A binder for this site had to match a helical surface on which greasy and acidic side chains lay close together. Nonpolar groups favor burial, whereas carboxylates resist leaving water unless they find polar partners. The target was a YCII-related domain-containing protein from Actinomycetes, possibly a single domain of it, and the binder was a 124-residue nanobody.

Target sequence: MPTYLVTQALTGPQWDPGTPLEEQTDWAAHLDFVTGLAERGVMLLAGPLAGGRLILQVVEAESEDAVRAIVGADPWNDSHLRTTSVQEWILRVDHRRTSSA

Starting nanobody: QVQLQESGGGLVQAGGSLRLSCAASEHDPSILSLGWFRQAPGKEREFVAAIISPAGRTYYADSVKGRFTISRDNAKRTQYLQMSSLKPEDTAVYYCAANKTIRLRGIPKNWDYWGQGTQVTVSS

Predicted starting complex, target first:
Amino acid sequence: MPTYLVTQALTGPQWDPGTPLEEQTDWAAHLDFVTGLAERGVMLLAGPLAGGRLILQVVEAESEDAVRAIVGADPWNDSHLRTTSVQEWILRVDHRRTSSA
Amino acid sequence: QVQLQESGGGLVQAGGSLRLSCAASEHDPSILSLGWFRQAPGKEREFVAAIISPAGRTYYADSVKGRFTISRDNAKRTQYLQMSSLKPEDTAVYYCAANKTIRLRGIPKNWDYWGQGTQVTVSS
Repeated sequence: MPTYLVTQALTGPQWDPGTPLEEQTDWAAHLDFVTGLAERGVMLLAGPLAGGRLILQVVEAESEDAVRAIVGADPWNDSHLRTTSVQEWILRVDHRRTSSA
Repeated sequence: QVQLQESGGGLVQAGGSLRLSCAASEHDPSILSLGWFRQAPGKEREFVAAIISPAGRTYYADSVKGRFTISRDNAKRTQYLQMSSLKPEDTAVYYCAANKTIRLRGIPKNWDYWGQGTQVTVSS
């Protein structure tokens, strides 16, 4: 399963730059969405970069089109987030991933 | 900054119920996971339950599934562990914890904030 690096800008008609990420409108629905992806093993890592304007996500999916469909289903899509890039990541070292054996 | 304080521990007979509480000293919106751990004498601290706030998803150790329920009251900045059908092997010091990172596979060893612990003793 290919790994993708997804970059998103925190922007849009409902994004309030003066408000903490976790206090934005629809935060609970967004968090539920990303937690669900994580439970299914689709989203491996996610969080804001320092500076508070960008989100980085590591996603496993069949194709770039599949990744864009996945992130496009986010309750925050267009209202708080704009996907700026989706790039296949050739992962050489993966120390953080723990096998469930 | 954030300090956690447990309450509600004590002595209870096997088959009984107990509710633990954990109050946070202040609001911190960056905290995403709330949890409970326990440690019996001579044993390693082990995971009991976690809740993802405010989404509400919950996770339980196999040994407590169906008997324990974690919940949160956001208005009171307090999380709860409702323990039912208690067994002598549930005897331990129970710690509440909070974390800014969600980790779903493998129990994280490093949580950002810990309480001081509350003793639960289950007699036969």

Every structure and outcome here came from computation, and nothing was measured. Residues are numbered sequentially along each chain, without an antibody numbering scheme.

In the starting model, the nanobody's Leu32 (CDR1) and Pro54 (CDR2) rested on target Trp27, while its Ile52, Ala55 (both CDR2) and Ile102 (CDR3) met target Leu31. Its Arg57, Tyr59 (both CDR2) and Leu104 (CDR3) lay along the stretch from target Asp32 to Glu39.

## Variant 1: P29R/L32I/Y59F

The model indicated that P29R/L32I/Y59F greatly weakened the interface. Originally, binder Pro29 in CDR1 grazed target Glu22 and Glu23, binder Leu32 packed against target Trp27, and binder Tyr59 against target Glu39. The variant had no reliable docked position, so no substitution could be singled out.

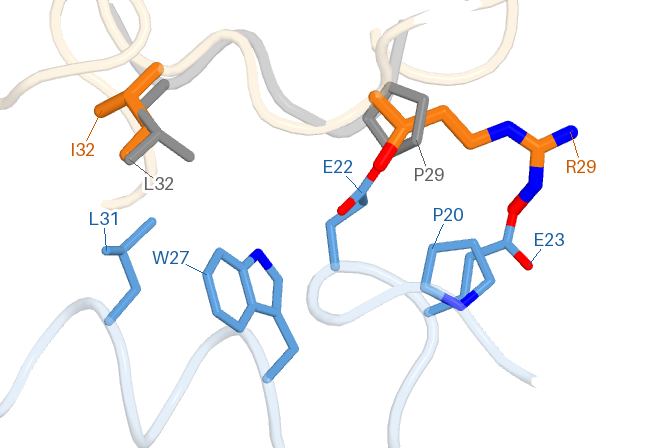
P29R and L32I near target Glu22, Glu23 and Trp27, with old side chains in gray, new ones in orange and target residues in blue. These views use one predicted model apiece and draw its polar contacts as dashes; the text goes by what most predictions agree on, which may be fewer bonds.

## Variant 2: L32E

L32E was predicted to be a far weaker binder than the starting design. Leucine had offered a nonpolar surface to target Trp27; with glutamate, the model could not place the nanobody confidently. A carboxylate probably suited neither that ring nor the nearby target Glu22.

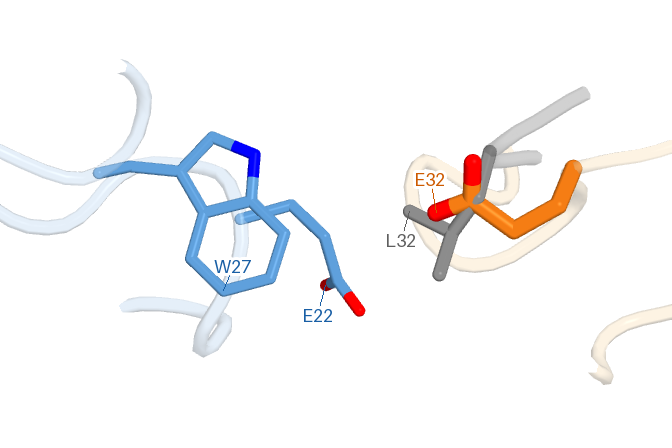
L32E beside target Trp27 and Glu22.

## Variant 3: R103Y

For binding, R103Y presumably made the nanobody much inferior to the best design so far. Binder Arg103 in CDR3 sat near target Arg96, so removing its charge might have relieved repulsion. Yet tyrosine left the binding geometry uncertain, a result the contacts did not explain.

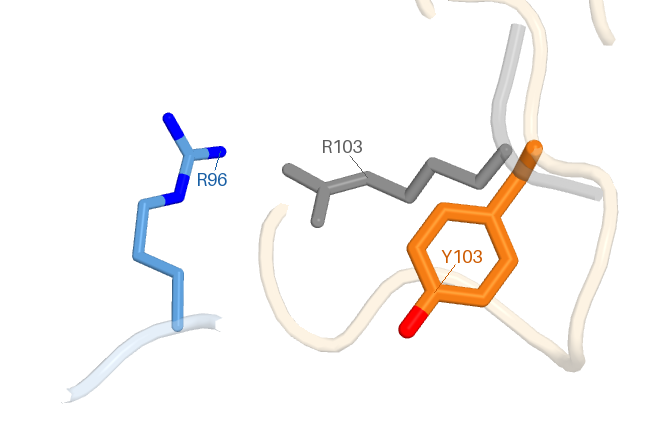
R103Y near target Arg96.

## Variant 4: R57Y

In the model, R57Y weakened the interface severely. Arginine had formed salt bridges with target Asp32 and Glu39, hydrogen-bonded to the Asp32 backbone and packed on Thr35. Tyrosine still touched Thr35 and hydrogen-bonded to Asp32, but being neutral it could form no salt bridge, the likely cause of the loss. Binder Pro54 also replaced Ile52 against target Leu31.

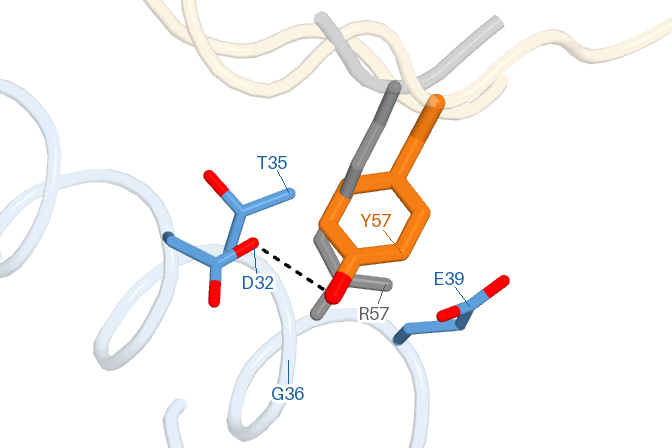
R57Y among target Asp32, Thr35 and Glu39.

## Variant 5: L32W/L104I/R105S

L32W/L104I/R105S was expected to bind far more weakly than the best design so far. It enlarged the residue facing target Trp27, moved the branch point of the one packed on target Ala38 and Glu39, and removed a CDR3 arginine that had no stable contact. No dependable complex emerged, and the effects could not be separated.

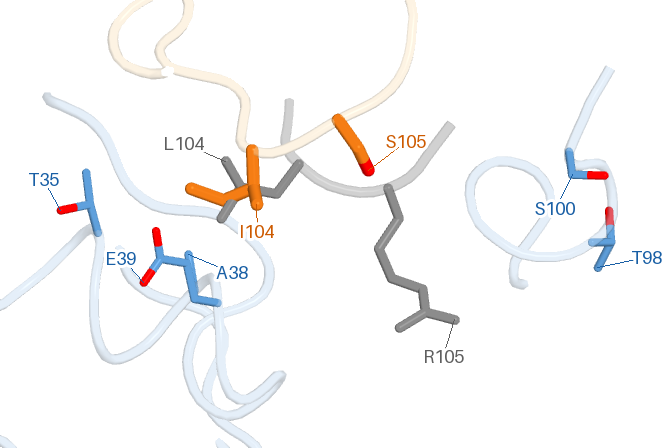
L104I and R105S with target Ala38, Glu39 and Thr98.

## Variant 6: R57H

R57H presumably left the nanobody an inferior binder to the best design so far. Histidine hydrogen-bonded to target Asp32 and Glu39 and stayed against Thr35, but the salt bridges disappeared. Reaching both acids may explain why it fared less poorly than tyrosine, although a mostly neutral ring apparently could not replace arginine's charge.

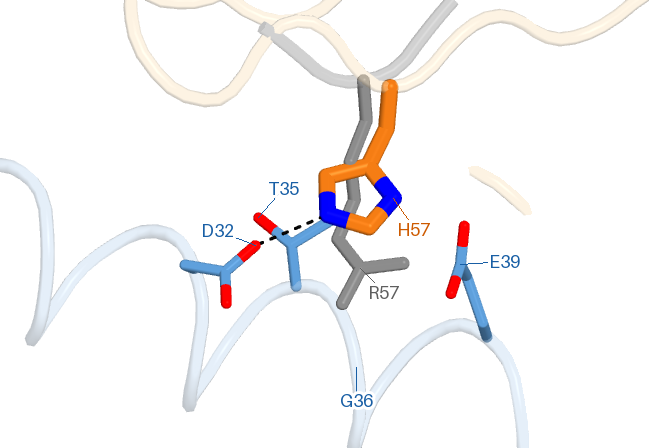
R57H with target Asp32, Thr35 and Glu39.

## Variant 7: P54M

According to the model, P54M left the interface about as strong as before. Proline had packed on target Trp27 and Ala28, whereas methionine touched only Trp27, and binder Arg57 lost its hydrogen bond to the target Asp32 backbone. Position 54 thus seemed tolerant, but with no gain the starting design was retained.

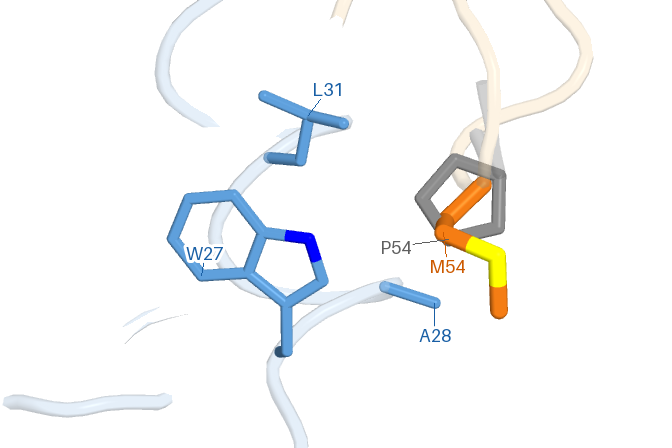
P54M beside target Trp27 and Ala28.

## Variant 8: P54A/A55S/K109E

P54A/A55S/K109E was a stronger predicted binder and became the best design so far. Binder Ala54 kept the contact with target Ala28 but left Trp27, as did binder Leu32. Binder Ser55 stayed on target Asp32 but left Leu31, and position 109 in CDR3 made no lasting contact as either residue. Reduced packing did not explain the gain, and no single substitution could be credited. All three were carried forward.

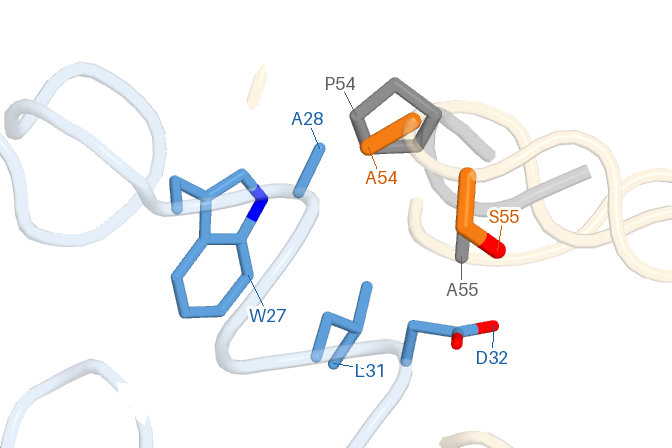
P54A and A55S facing target Trp27, Ala28, Leu31 and Asp32.

## Variant 9: R103A

R103A presumably made binding inferior to that of the new best design. Alanine removed the like-charge pairing with target Arg96 and made no steady contact of its own. Since tyrosine had also fared poorly, arginine may have helped in a way the contacts did not reveal, perhaps by shaping CDR3.

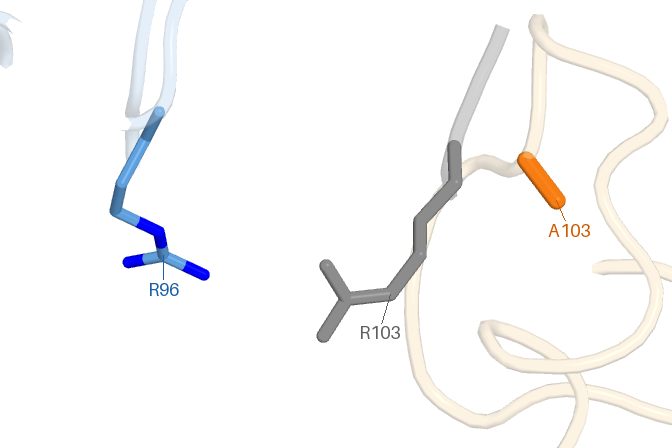
R103A near target Arg96.

## Variant 10: I52W/Y59N/I107S

The modelled interface was greatly weakened by I52W/Y59N/I107S. In the best design so far, binder Ile52 packed on target Leu31, binder Tyr59 both packed on and hydrogen-bonded to target Glu39, and binder Ile107 in CDR3 touched target Ser100. Tryptophan lay against target Thr35 instead, while asparagine and serine lost touch with the target. Binder Ile102 also left target Leu31, and binder Ser55 left target Asp32. Uncovering Leu31 plausibly contributed.

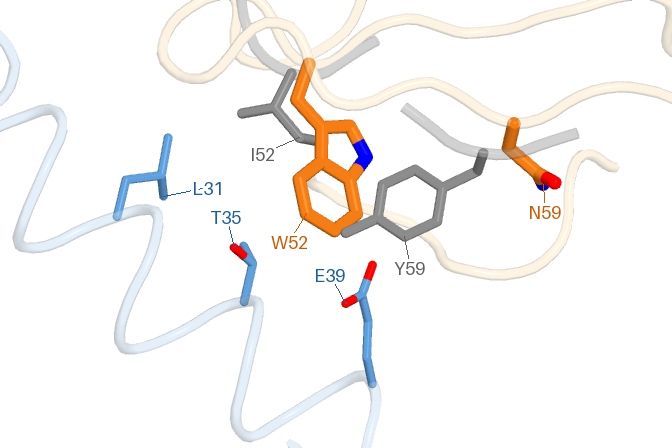
I52W and Y59N with target Leu31, Thr35 and Glu39.

## Variant 11: Y59I

Y59I gave a weaker predicted binder than the best design so far. Isoleucine kept neither the packing nor the hydrogen bond to target Glu39. This single substitution suggested that nonpolar bulk was insufficient, and that tyrosine's reach and hydroxyl suited the carboxylate.

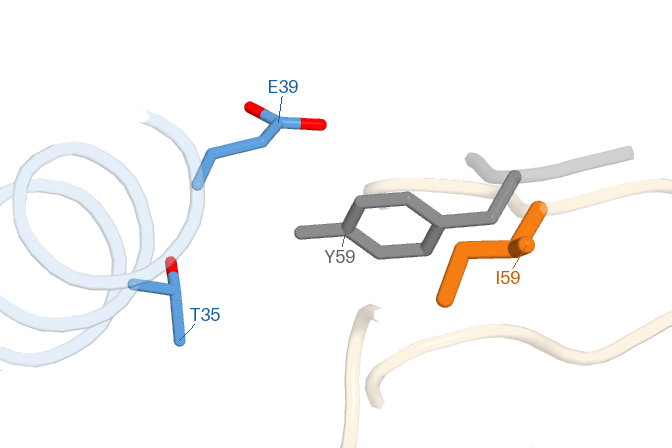
Y59I near target Thr35 and Glu39.

## Variant 12: P29V/I102K/R103K

P29V/I102K/R103K presumably fell far below the best design so far in binding. Valine replaced the proline skirting target Glu22 and Glu23, and lysines replaced the residues facing target Leu31 and Arg96. The model found no convincing placement. A charge against Leu31 was a plausible liability, although it was never tested alone.

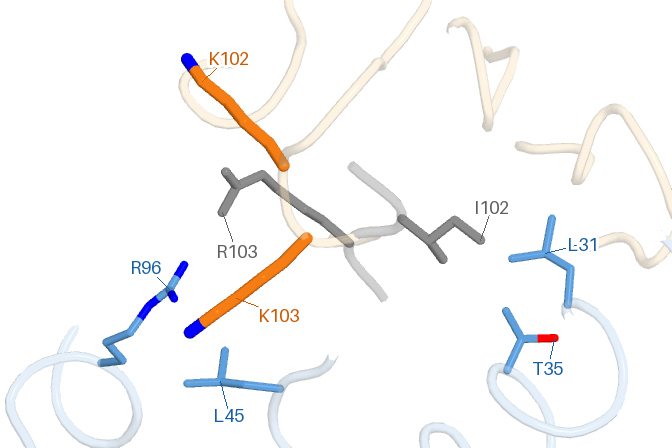
I102K and R103K near target Leu31 and Arg96, with the variant laid onto the earlier design's pose.

## Variant 13: A54V/R57K/I107Q

The model showed a much weaker interface for A54V/R57K/I107Q. Valine added target Trp27 to the Ala28 contact, but glutamine lost target Ser100. Lysine kept the salt bridge to target Glu39 without engaging Asp32. Binder Ile52 and Ser55 also lost their packing on target Leu31 and Asp32, respectively. Lysine's compact amino group may have been unable to span the acids as arginine did, though the other substitutions clouded that inference.

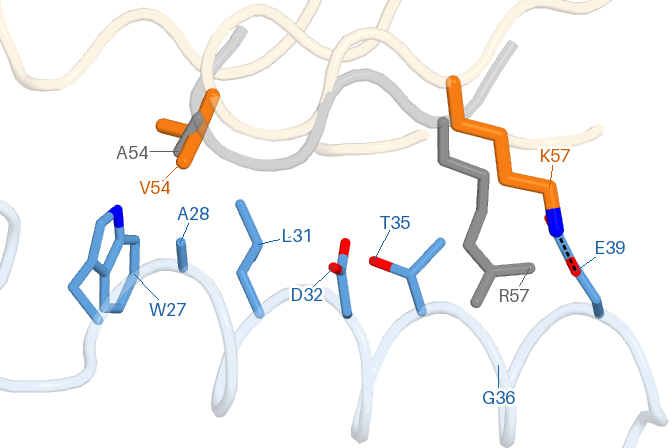
A54V and R57K with target Trp27, Ala28, Asp32 and Glu39.

## Variant 14: A54G/R103N/P108A

A54G/R103N/P108A was computed to bind more weakly than the best design so far. Glycine, lacking alanine's methyl group, only brushed target Ala28 and Leu31, although binder Leu32 returned to target Trp27. Neither Asn103 nor Ala108 in the binder held a contact. Lost packing, looser loops or removal of Arg103 could each have been responsible.

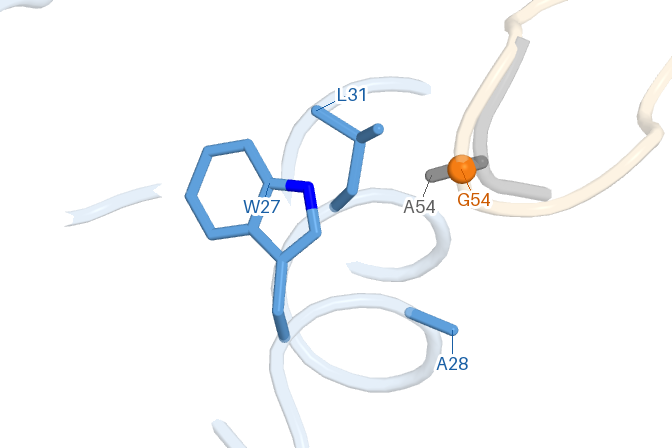
A54G facing target Trp27, Ala28 and Leu31.

## Variant 15: G106L

G106L presumably made the nanobody a superior binder, and it was carried forward as the best design so far. Neither glycine nor leucine at this CDR3 position touched the target consistently, so contacts did not account for the gain. Leucine permits fewer backbone conformations and may have steadied the loop.

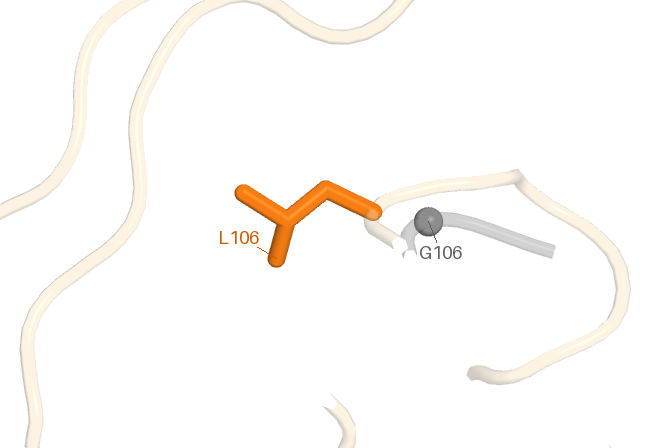
G106L, with no target residue close enough to be drawn.

## Variant 16: R57S

R57S sharply weakened the predicted interface. Short, neutral serine barely reached target Asp32 and lost arginine's salt bridges, backbone hydrogen bond and packing on Glu39. Binder Ser55 switched from packing on Asp32 to hydrogen bonding with it, which apparently could not compensate.

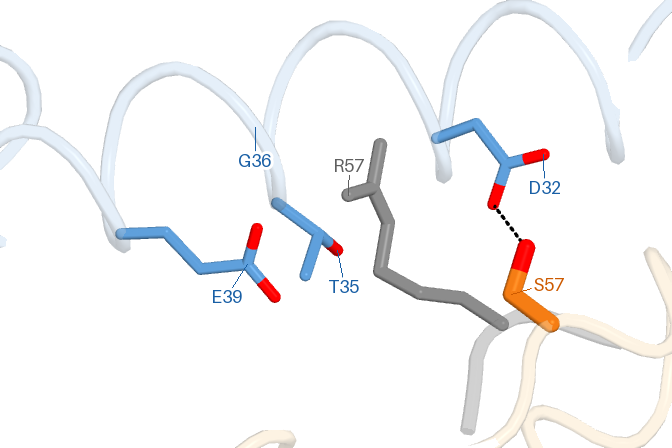
R57S near target Asp32 and Glu39.

## Variant 17: R57M/R105L/D112S

R57M/R105L/D112S was expected to be a far weaker binder than the best design so far. Methionine offered length without charge to target Asp32 and Glu39. In CDR3, Arg105 had only grazed target Thr98, and Asp112 had no persistent contact. The variant could not be docked with confidence, consistent with earlier losses at position 57, though all three substitutions may have contributed.

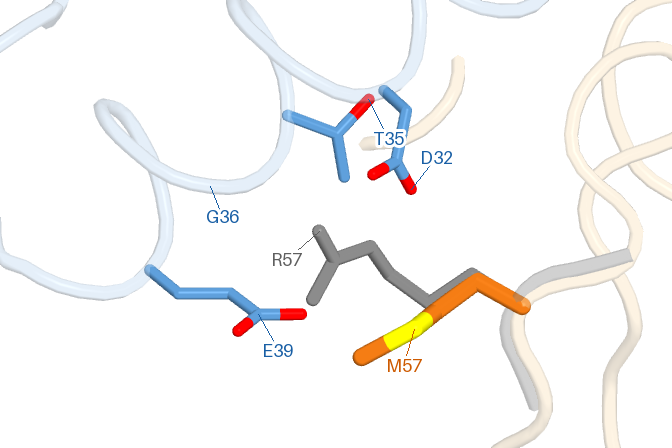
R57M near target Asp32 and Glu39, with the variant laid onto the earlier design's pose.

## Variant 18: S55A

S55A presumably bound on a par with the best design so far. Alanine kept serine's packing on target Asp32 and regained Leu31, while binder Arg57 added packing on target Thr35. The hydroxyl therefore seemed dispensable in this background, but the reversion brought no gain and was not kept.

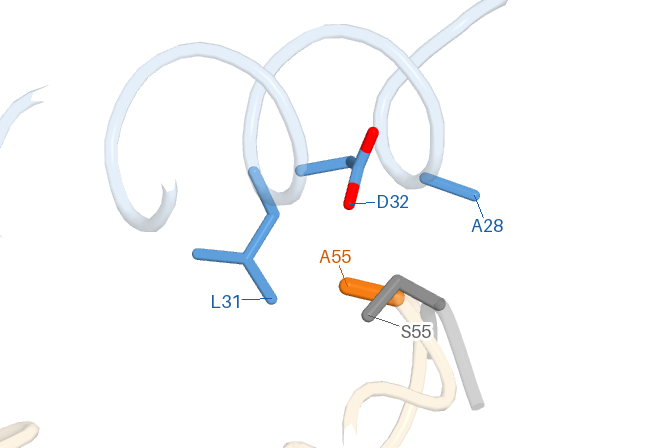
S55A beside target Ala28, Leu31 and Asp32.

## What the predictions favored

The best design overall was variant 15, carrying P54A/A55S/G106L/K109E. Its interface was modelled with confidence, and its predicted binding was far better than that of the starting nanobody.

Final nanobody: QVQLQESGGGLVQAGGSLRLSCAASEHDPSILSLGWFRQAPGKEREFVAAIISASGRTYYADSVKGRFTISRDNAKRTQYLQMSSLKPEDTAVYYCAANKTIRLRLIPENWDYWGQGTQVTVSS

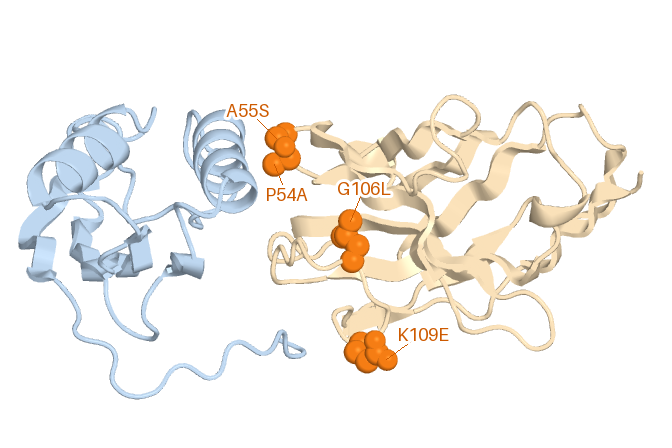
The final complex, with the target in pale blue, the binder in pale orange and side chains that differ from the start as orange spheres.

The predictions most clearly favored arginine at binder position 57, bridging target Asp32 and Glu39, with tyrosine at 59 also engaging Glu39. Nonpolar residues completed the interface: binder Ile52 and Ile102 on target Leu31, and binder Leu104 on target Ala38 and Glu39, although these were changed only in combinations. Small residues suited binder positions 54 and 55, opposite target Ala28 and Asp32, with methionine also tolerated at 54. Leucine at 106 helped without a steady contact.

The predictions disfavored every replacement tried for binder Arg57, as well as isoleucine at 59 and glutamate at 32. They also argued against replacing binder Arg103 merely because it lay near a like charge and, more tentatively, against placing a bulky ring or a charge opposite target Leu31.